The surface that the binder covered on this target, a bacterial ribosomal subunit interface protein, was a face built almost entirely of β-strands. A tryptophan, a valine and a methionine lay there among polar and charged side chains. The binder was a nanobody, numbered here straight along its chain rather than by an antibody scheme. Every structure and outcome below came from computation, and none from experiment.

Target sequence: MKINITANNIEVTEPLKAHIEERIHSLDKFLSKHDPDNVQTWVVVARTTNHHKHGDVYQAEINLRVGGDAFMAKAEGSDMRAVIDEVKDKVKAELIQHKDKNLRHSE

Starting nanobody: DVQLVESGGGLVQPGGSLRLSCAASESIFKFSFMAWYRQGPGEQRELVAVILRNGNTNYADSVKGRFTISRDNAKNMVYLLMSNLRPEDTAVYYCNRLFREPWGQGTQVTVSS

In silico complex, binder last:
């Protein structure tokens, strides 16, 4: 699996990079029917400031492409690592849901 | 509340070029990191290109070297220059601020002989 990381207004430290990669690789078991070389993941992370609130807002988006299928999820919150966990769980749910739909050939 | 208008799509032959345009309201454009997404037939929407606040760009591997994202801050415009188009680039193309949920109507690009 190839993992691209784009960061906006946030430094991608080695611990943050390792966290992102570990969470993305936790999806591997849901992709076992596919050649790992045909799986591409693009993670976008960002930090923004709300003038009316104390502290930062962190955002993440995961775009995962496997074969001819694409999956996207977004999340935001006050903790970058928690936001990454949430968006990964959303992608996982989409992968599971897509697998179920393909078995049924309906929605 | 749709404040984004995509345009410039059309029917082109393989190997052809198109320039997509996105007019955004000042409130979206001024504080936003802009992106192009696309959604092919029977597919979910996917991220294609990003232009960041500092001017840096990034692209999906499938379009790298063929597509160029740019912005014109004076006109509140974002562009996607697409070259060497392929049938698999056929999709509705959307521009948006990163992480924003409301979508515009998009612009259809069809690559076929």
């Amino acid at each position: 699996m190839k993992i691209n990381i784009t960061a906006n207004n946030i430094e991608v430290t080695e611990p943050l990079k390792a966290h992102i990669e570990e969470r993305i690789h936790s999806l591997d078991k849901f992709l076992s029917k596919h050649d790992p070389d045909n799986v591409q993941t693009w993670v976008v992370v960002a930090r923004t400031t709300n003038h009316h609130k104390h502290g930062d807002v962190y955002q993440a988006e995961i775009n995962l492409r496997v074969g001819g299928d694409a999956f996207m999820a977004k999340a935001e919150g006050s903790d970058m690592r928690a936001v990454i966990d949430e968006v990964k769980d959303k992608v996982k749910a989409e992968l599971i849901q897509h697998k179920d739909k393909n078995l049924r050939h309906s929605e | 509340d749709v404040q984004l208008v995509e345009s410039g799509g059309g029917l082109v032959q393989p190997g052809g070029s198109l320039r997509l345009s996105c007019a955004a309201s000042e409130s979206i454009f001024k504080f936003s990191f802009m992106a192009w997404y696309r959604q092919g037939p029977g597919e979910q929407r996917e991220l294609v290109a990003v232009i960041l606040r500092n001017g840096n760009t990034n692209y999906a591997d499938s379009v790298k070297g063929r597509f160029t994202i740019s912005r014109d801050n004076a006109k509140n415009m974002v562009y996607l220059l697409m070259s060497n188009l392929r049938p698999e680039d056929t999709a509705v193309y959307y521009c948006n601020r990163l992480f924003r949920e409301p979508w515009g109507q998009g612009t259809q690009v069809t690559v076929s002989s």

In the starting model, the binder's framework residues L47 and A60, with V50 and N58 of CDR2, gathered around the target's W42. The binder's Y37 hydrogen-bonded to the target's E61, and its D61 formed a salt bridge with the target's K2. This design was the first running best.

Round 1 combined Y59I in CDR2 with F99S in CDR3 and gave a predicted loss. The binder's F99 had rested against the target's A46, Q59, A60 and E61, while its Y59 only grazed the target's W42. The variant could not be placed reliably. Serine offers little of a ring's surface, a plausible cause, though paired mutations cannot be judged separately.

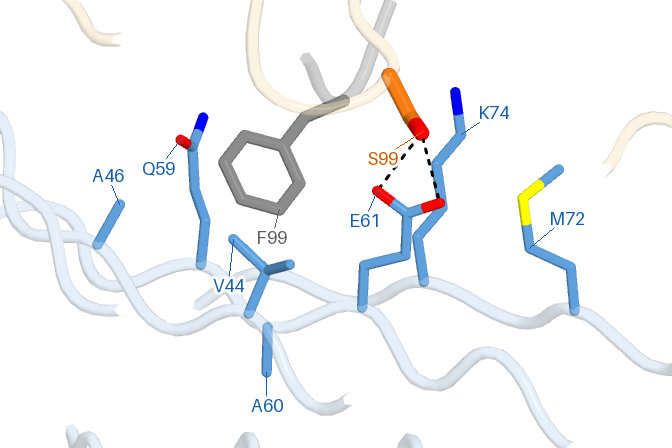
F99S beside the target's A46, Q59, A60 and E61, with the old side chain gray, the new one orange and target residues blue. In every panel, a dashed line is a polar contact in that particular model; only those that persist from model to model count as bonds in the text.

Round 2 paired R53S in CDR2 with F99T, and the outcome was again a predicted loss. The binder's R53 had made no lasting contact, so suspicion fell on threonine, which is short and branched where phenylalanine is broad and flat. No dependable binding position emerged.

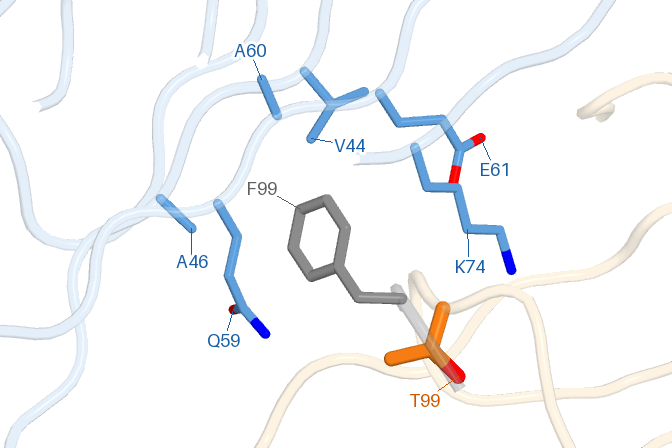
F99T, overlaid on the earlier pose, near the target's A46, Q59 and E61.

R53N and F99L, in round 3, brought a predicted loss and an uncertain placement. Leucine kept the binder's position 99 hydrophobic, so greasiness alone may not have been enough to replace the ring against the target's strands.

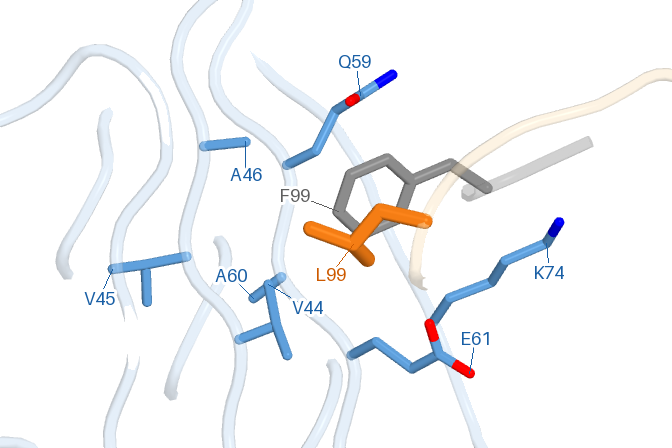
F99L with the target's V44, A46, Q59 and E61.

In round 4, F33V in CDR1 and R100L in CDR3 left predicted binding about the same. Valine still touched the target's N8, as phenylalanine had. The backbone hydrogen bond from the binder's R100 to the target's K74 disappeared, and leucine found no steady partner. Neither original side chain seemed essential here, but the pair was not kept.

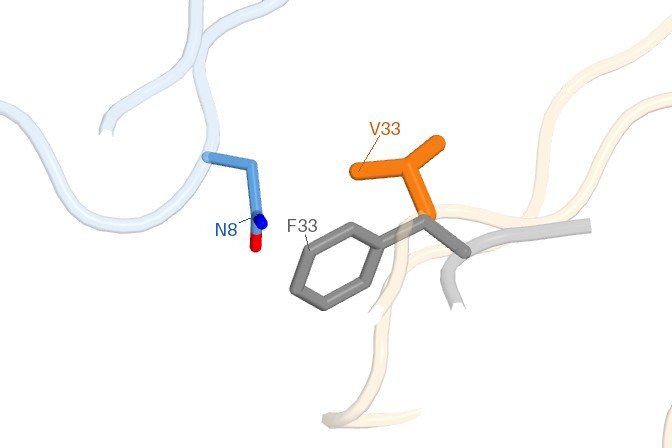
F33V next to the target's N8.

Round 5 tried F33G with F99D, for a predicted loss. Glycine removed the side chain that had met the target's N8, and aspartate put a negative charge where the ring had lain against the target's E61. Either could explain why the model found no settled arrangement.

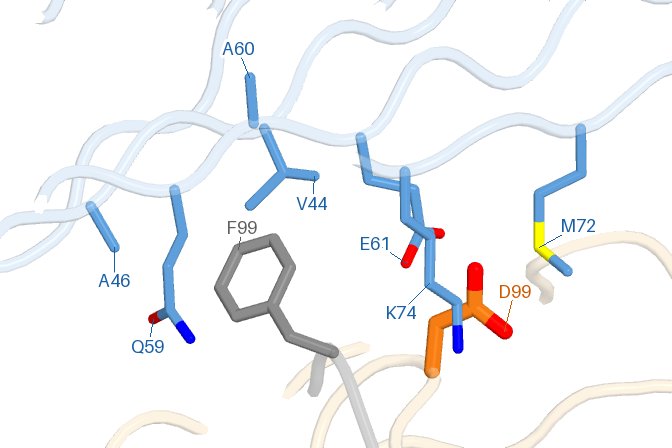
F99D, overlaid on the earlier pose, near the target's A46, Q59 and E61.

F33L and N58I followed in round 6 and registered a predicted loss, with no trustworthy pose. The binder's N58 had hydrogen-bonded to the target's T6 while leaning on its W42, and isoleucine's side chain cannot make that bond. Since valine had been tolerated at the binder's position 33, N58I was the likelier cause.

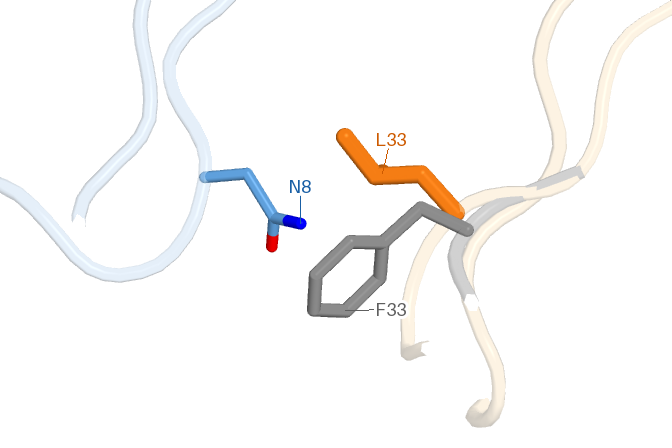
F33L, overlaid on the earlier pose, beside the target's N8.

Round 7, with F33Q and N58V, also ended in a predicted loss and an unresolved complex. Valine likewise lacks a polar group for the target's T6. This supported a role for the binder's asparagine, although glutamine facing the target's N8 might have contributed.

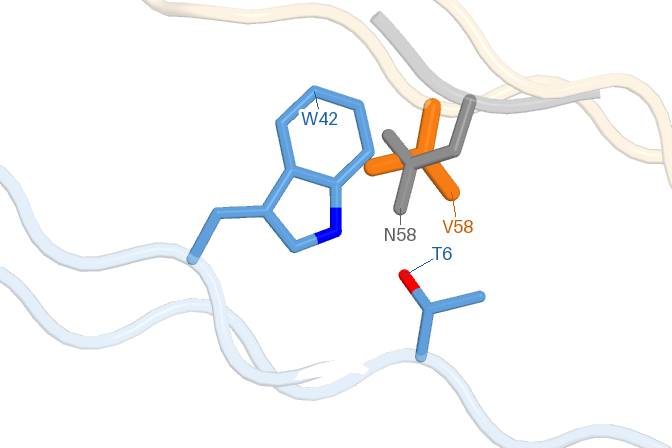
N58V with the target's T6 and W42.

For round 8, L52Y in CDR2 and F99I produced a predicted loss. The binder's L52 had only brushed the target's T6 and A7, and tyrosine may have been too bulky there. Isoleucine meanwhile took the flat ring away from the target's A46 and E61. The variant's position was too doubtful to tell these effects apart.

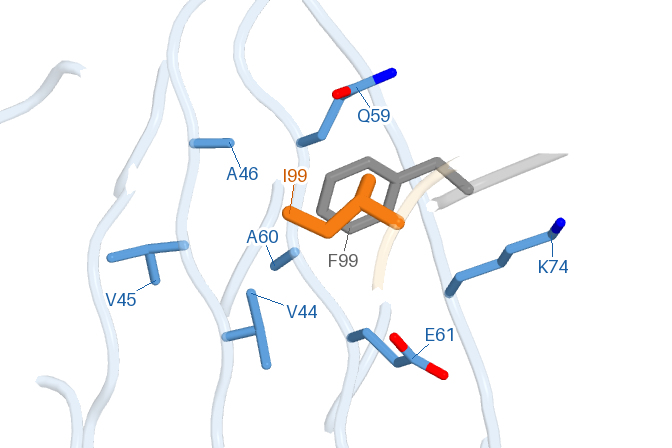
F99I among the target's A46, Q59, A60 and E61.

Round 9 changed neighbors in CDR3, L98A and F99L, and the result was a predicted loss. The binder's L98 had made only light contact with the target's V44 and E61. Shrinking it did not compensate for leucine at position 99, and once more no reliable complex formed.

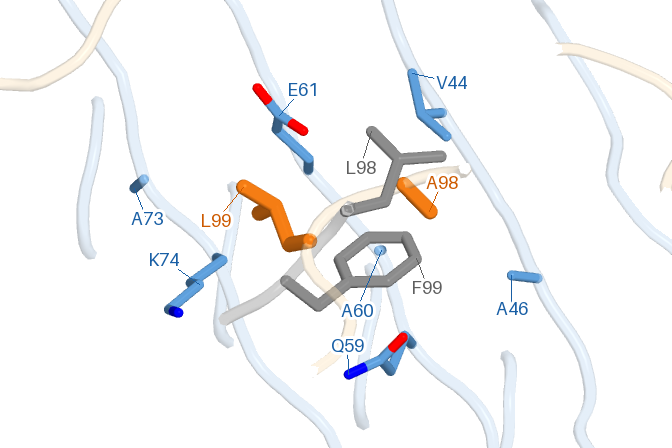
F99L and L98A near the target's V44, A46, Q59 and E61.

With R53Q and L98I, round 10 showed no clear predicted change. Isoleucine sat more fully against the target's V44, while glutamine stayed as unengaged as arginine had been. The binder's D61 gained a hydrogen bond to the target's Q40 but lost its close packing with K2, and the binder's A60 left the target's W42. These shifts may have cancelled out, and the starting design remained the running best.

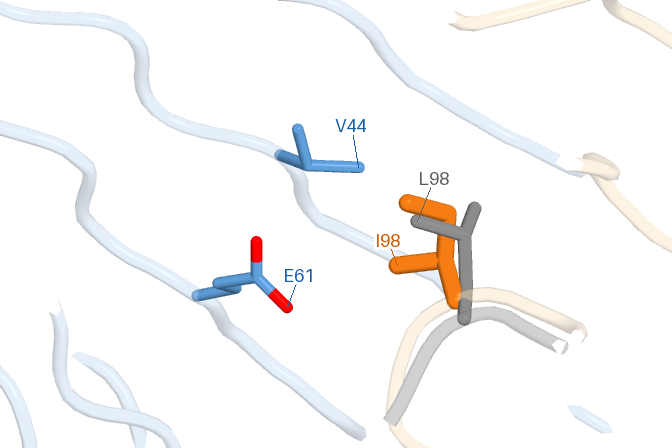
L98I beside the target's V44 and E61.

Round 11 introduced Y59G and F99P and returned a predicted loss, with the binder's location uncertain. Besides stripping rings from the interface, both mutations could have disturbed the binder's backbone, because glycine loosens a chain and proline restricts it.

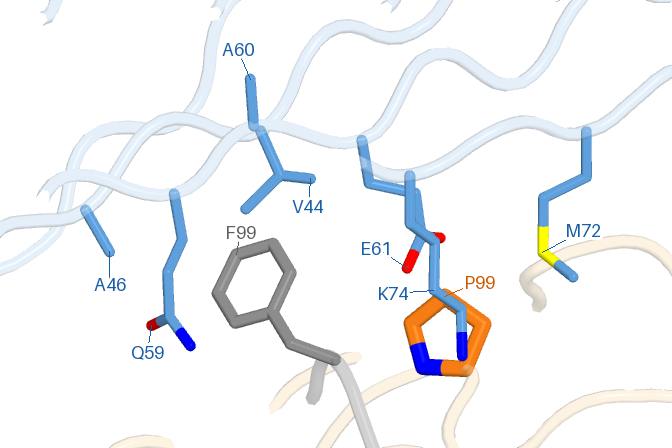
F99P, overlaid on the earlier pose, near the target's A46, Q59 and E61.

Y59W and F99Y made up round 12, another predicted loss. Both positions stayed aromatic, yet no convincing pose resulted. Tyrosine's hydroxyl may not have suited the patch around the target's A60 and E61, or tryptophan may have crowded the target's W42. The contacts did not settle the matter.

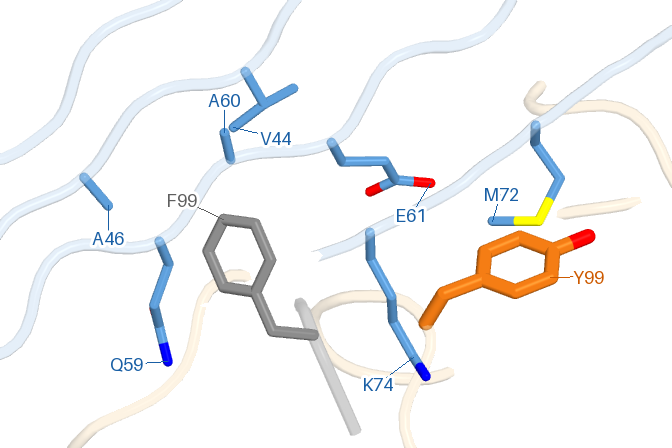
F99Y with the target's A46, Q59, A60 and E61.

In round 13, V50G and R100Q led to a predicted loss and no firm placement. The binder's V50 had pressed against the target's W42, and its R100 had bonded through the backbone to the target's K74. Because round 4 had replaced that arginine at no evident cost, a gap left beside the tryptophan was the more plausible explanation.

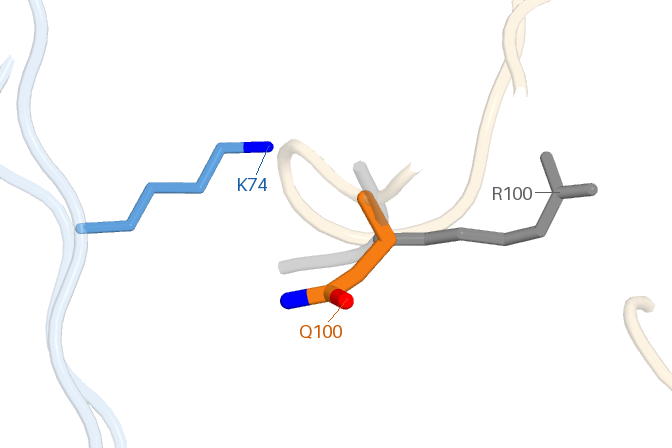
R100Q, overlaid on the earlier pose, near the target's K74.

Round 14 joined F33S to F99Q, giving a predicted loss. Polar side chains replaced the rings that had met the target's N8 and the patch around its E61. They could in principle form hydrogen bonds, but the model gave them no stable position, perhaps because too much packing had gone.

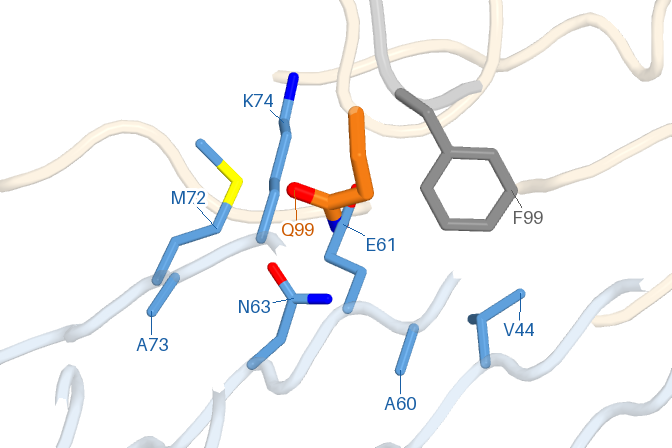
F99Q near the target's V44, E61, M72 and K74.

Round 15 put R53S together with L98Q and delivered a large predicted gain. Where arginine had been idle, the binder's S53 hydrogen-bonded to the target's N8, with a backbone bond as well. The binder's Q98 traded leucine's faint contacts for a hydrogen bond to the target's Q59. Its F99 also gained a backbone bond to the target's K74, while its D61 lost packing against K2.

A short serine may have let CDR2 approach the target's asparagine, and glutamine suited a polar neighborhood. Neither mutation was tested alone. R53S had also appeared in round 2, where F99T may have masked any benefit. This design became the running best, carrying both mutations forward.

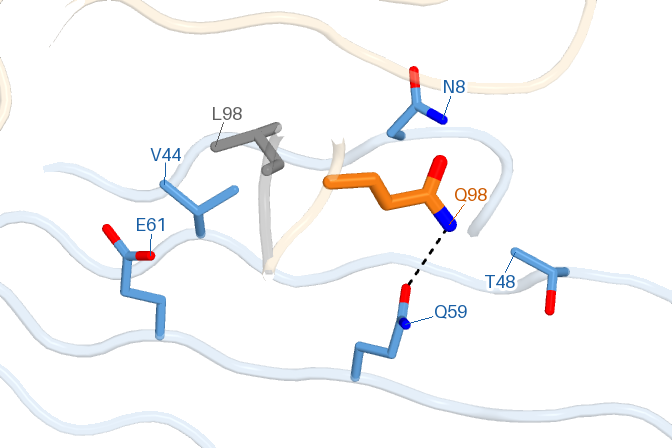
L98Q with the target's N8, V44, Q59 and E61.

F31G in CDR1 and Y59L, in round 16, caused a large predicted loss. The binder's F31 had only skimmed the target's N8 and N9, and glycine made no lasting contact. Leucine grazed the target's W42 much as tyrosine had. The clearer damage lay elsewhere: the binder's S53 lost its bonds to the target's N8 and its L52 came away from the target's T6, although its R100 regained the backbone bond to K74. Residues that hardly touched the target may therefore have supported the loops that did.

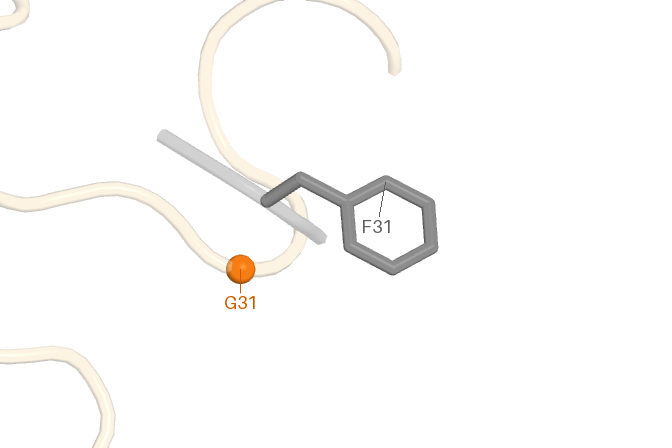
F31G, with no target residue close enough to be drawn.

Round 17 tested F31L with F33Y, and a large predicted gain followed. The binder's L31 made a backbone hydrogen bond to the target's N8, which F31 had only skimmed. Its Y33 kept phenylalanine's contacts with the target's N8, V44 and A46 and added hydrogen bonds to Q59 and E61. The binder's F99 shifted from the target's Q59 and A60 toward M72 and A73.

Tyrosine seemed well matched to this spot, offering a ring to the small hydrophobic residues and a hydroxyl to the polar ones, though the credit belonged to the pair. Both mutations entered the new running best.

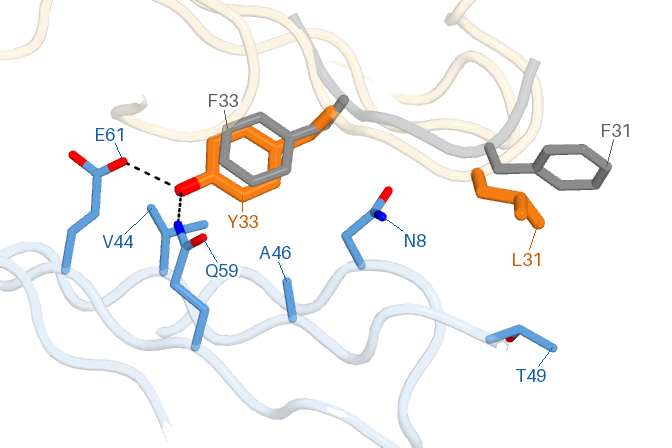
F33Y and F31L near the target's N8, V44, A46, Q59 and E61.

In round 18, S32D and Y33R resulted in a large predicted loss, and the complex could no longer be modelled reliably. Arginine might have paired with the target's E61, but it lacks the ring that had covered V44 and A46. Aspartate also added a charge where the binder's S32 had lightly touched the target's N8.

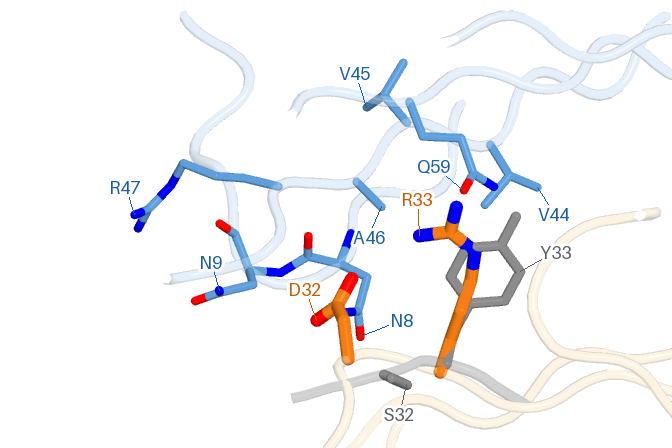
Y33R and S32D, overlaid on the earlier pose, near the target's N8, V44, A46 and Q59.

Round 19 made L31F and Y33I, for a large predicted loss with no secure pose. Isoleucine could not supply tyrosine's bonds to the target's Q59 and E61, and restoring phenylalanine may have undone the backbone bond to its N8. Valine had been tolerated at the binder's position 33 in the starting design, so that position's needs probably depended on its neighbors.

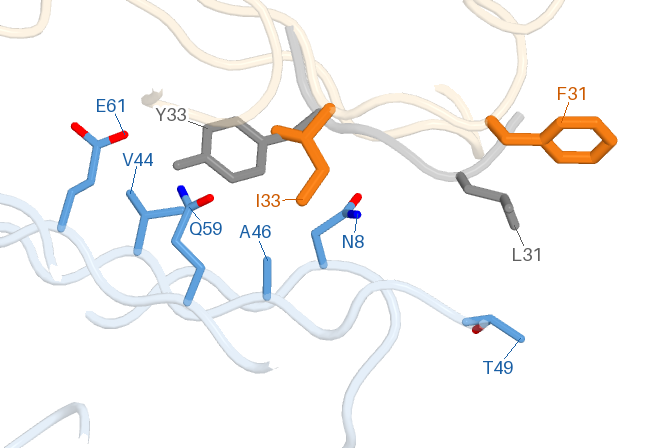
Y33I and L31F near the target's N8, V44, Q59 and E61.

The best design overall came from round 17. It carried F31L, F33Y, R53S and L98Q, and showed a large predicted gain over the start, with a confidently modelled interface.

Final nanobody: DVQLVESGGGLVQPGGSLRLSCAASESIFKLSYMAWYRQGPGEQRELVAVILSNGNTNYADSVKGRFTISRDNAKNMVYLLMSNLRPEDTAVYYCNRQFREPWGQGTQVTVSS

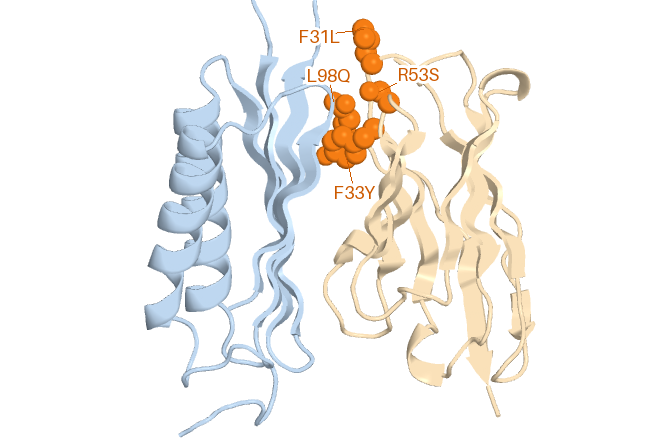
The whole final complex, with the target pale blue, the binder pale orange and the side chains that differ from the start as orange spheres.

The predictions favored a binder that combined packing on this strand face with well-placed hydrogen bonds. The target's N8 was best met by a small polar serine at the binder's position 53 and the backbone of L31. The target's V44, A46, Q59 and E61 suited tyrosine at position 33, with glutamine at 98, whose bond to Q59 ran through backbone in the final model. Phenylalanine at the binder's position 99 lay against the target's E61, M72, A73 and K74. The target's W42 was enclosed by the binder's L47, V50, A60 and N58, the last also bonding to the target's T6. The binder's Y37 bonded to the target's E61, and its acidic E46 and D61 paired with the target's R65 and K2, though these framework residues were never varied.

The predictions disfavored every variant that replaced the binder's F99 or Y59, as well as those with branched hydrophobic residues at 58, glycine at 31 or 50, or arginine or isoleucine in place of Y33. Because mutations always came in pairs, these warnings were inferences, strongest for F99, where the pattern held across many different partners.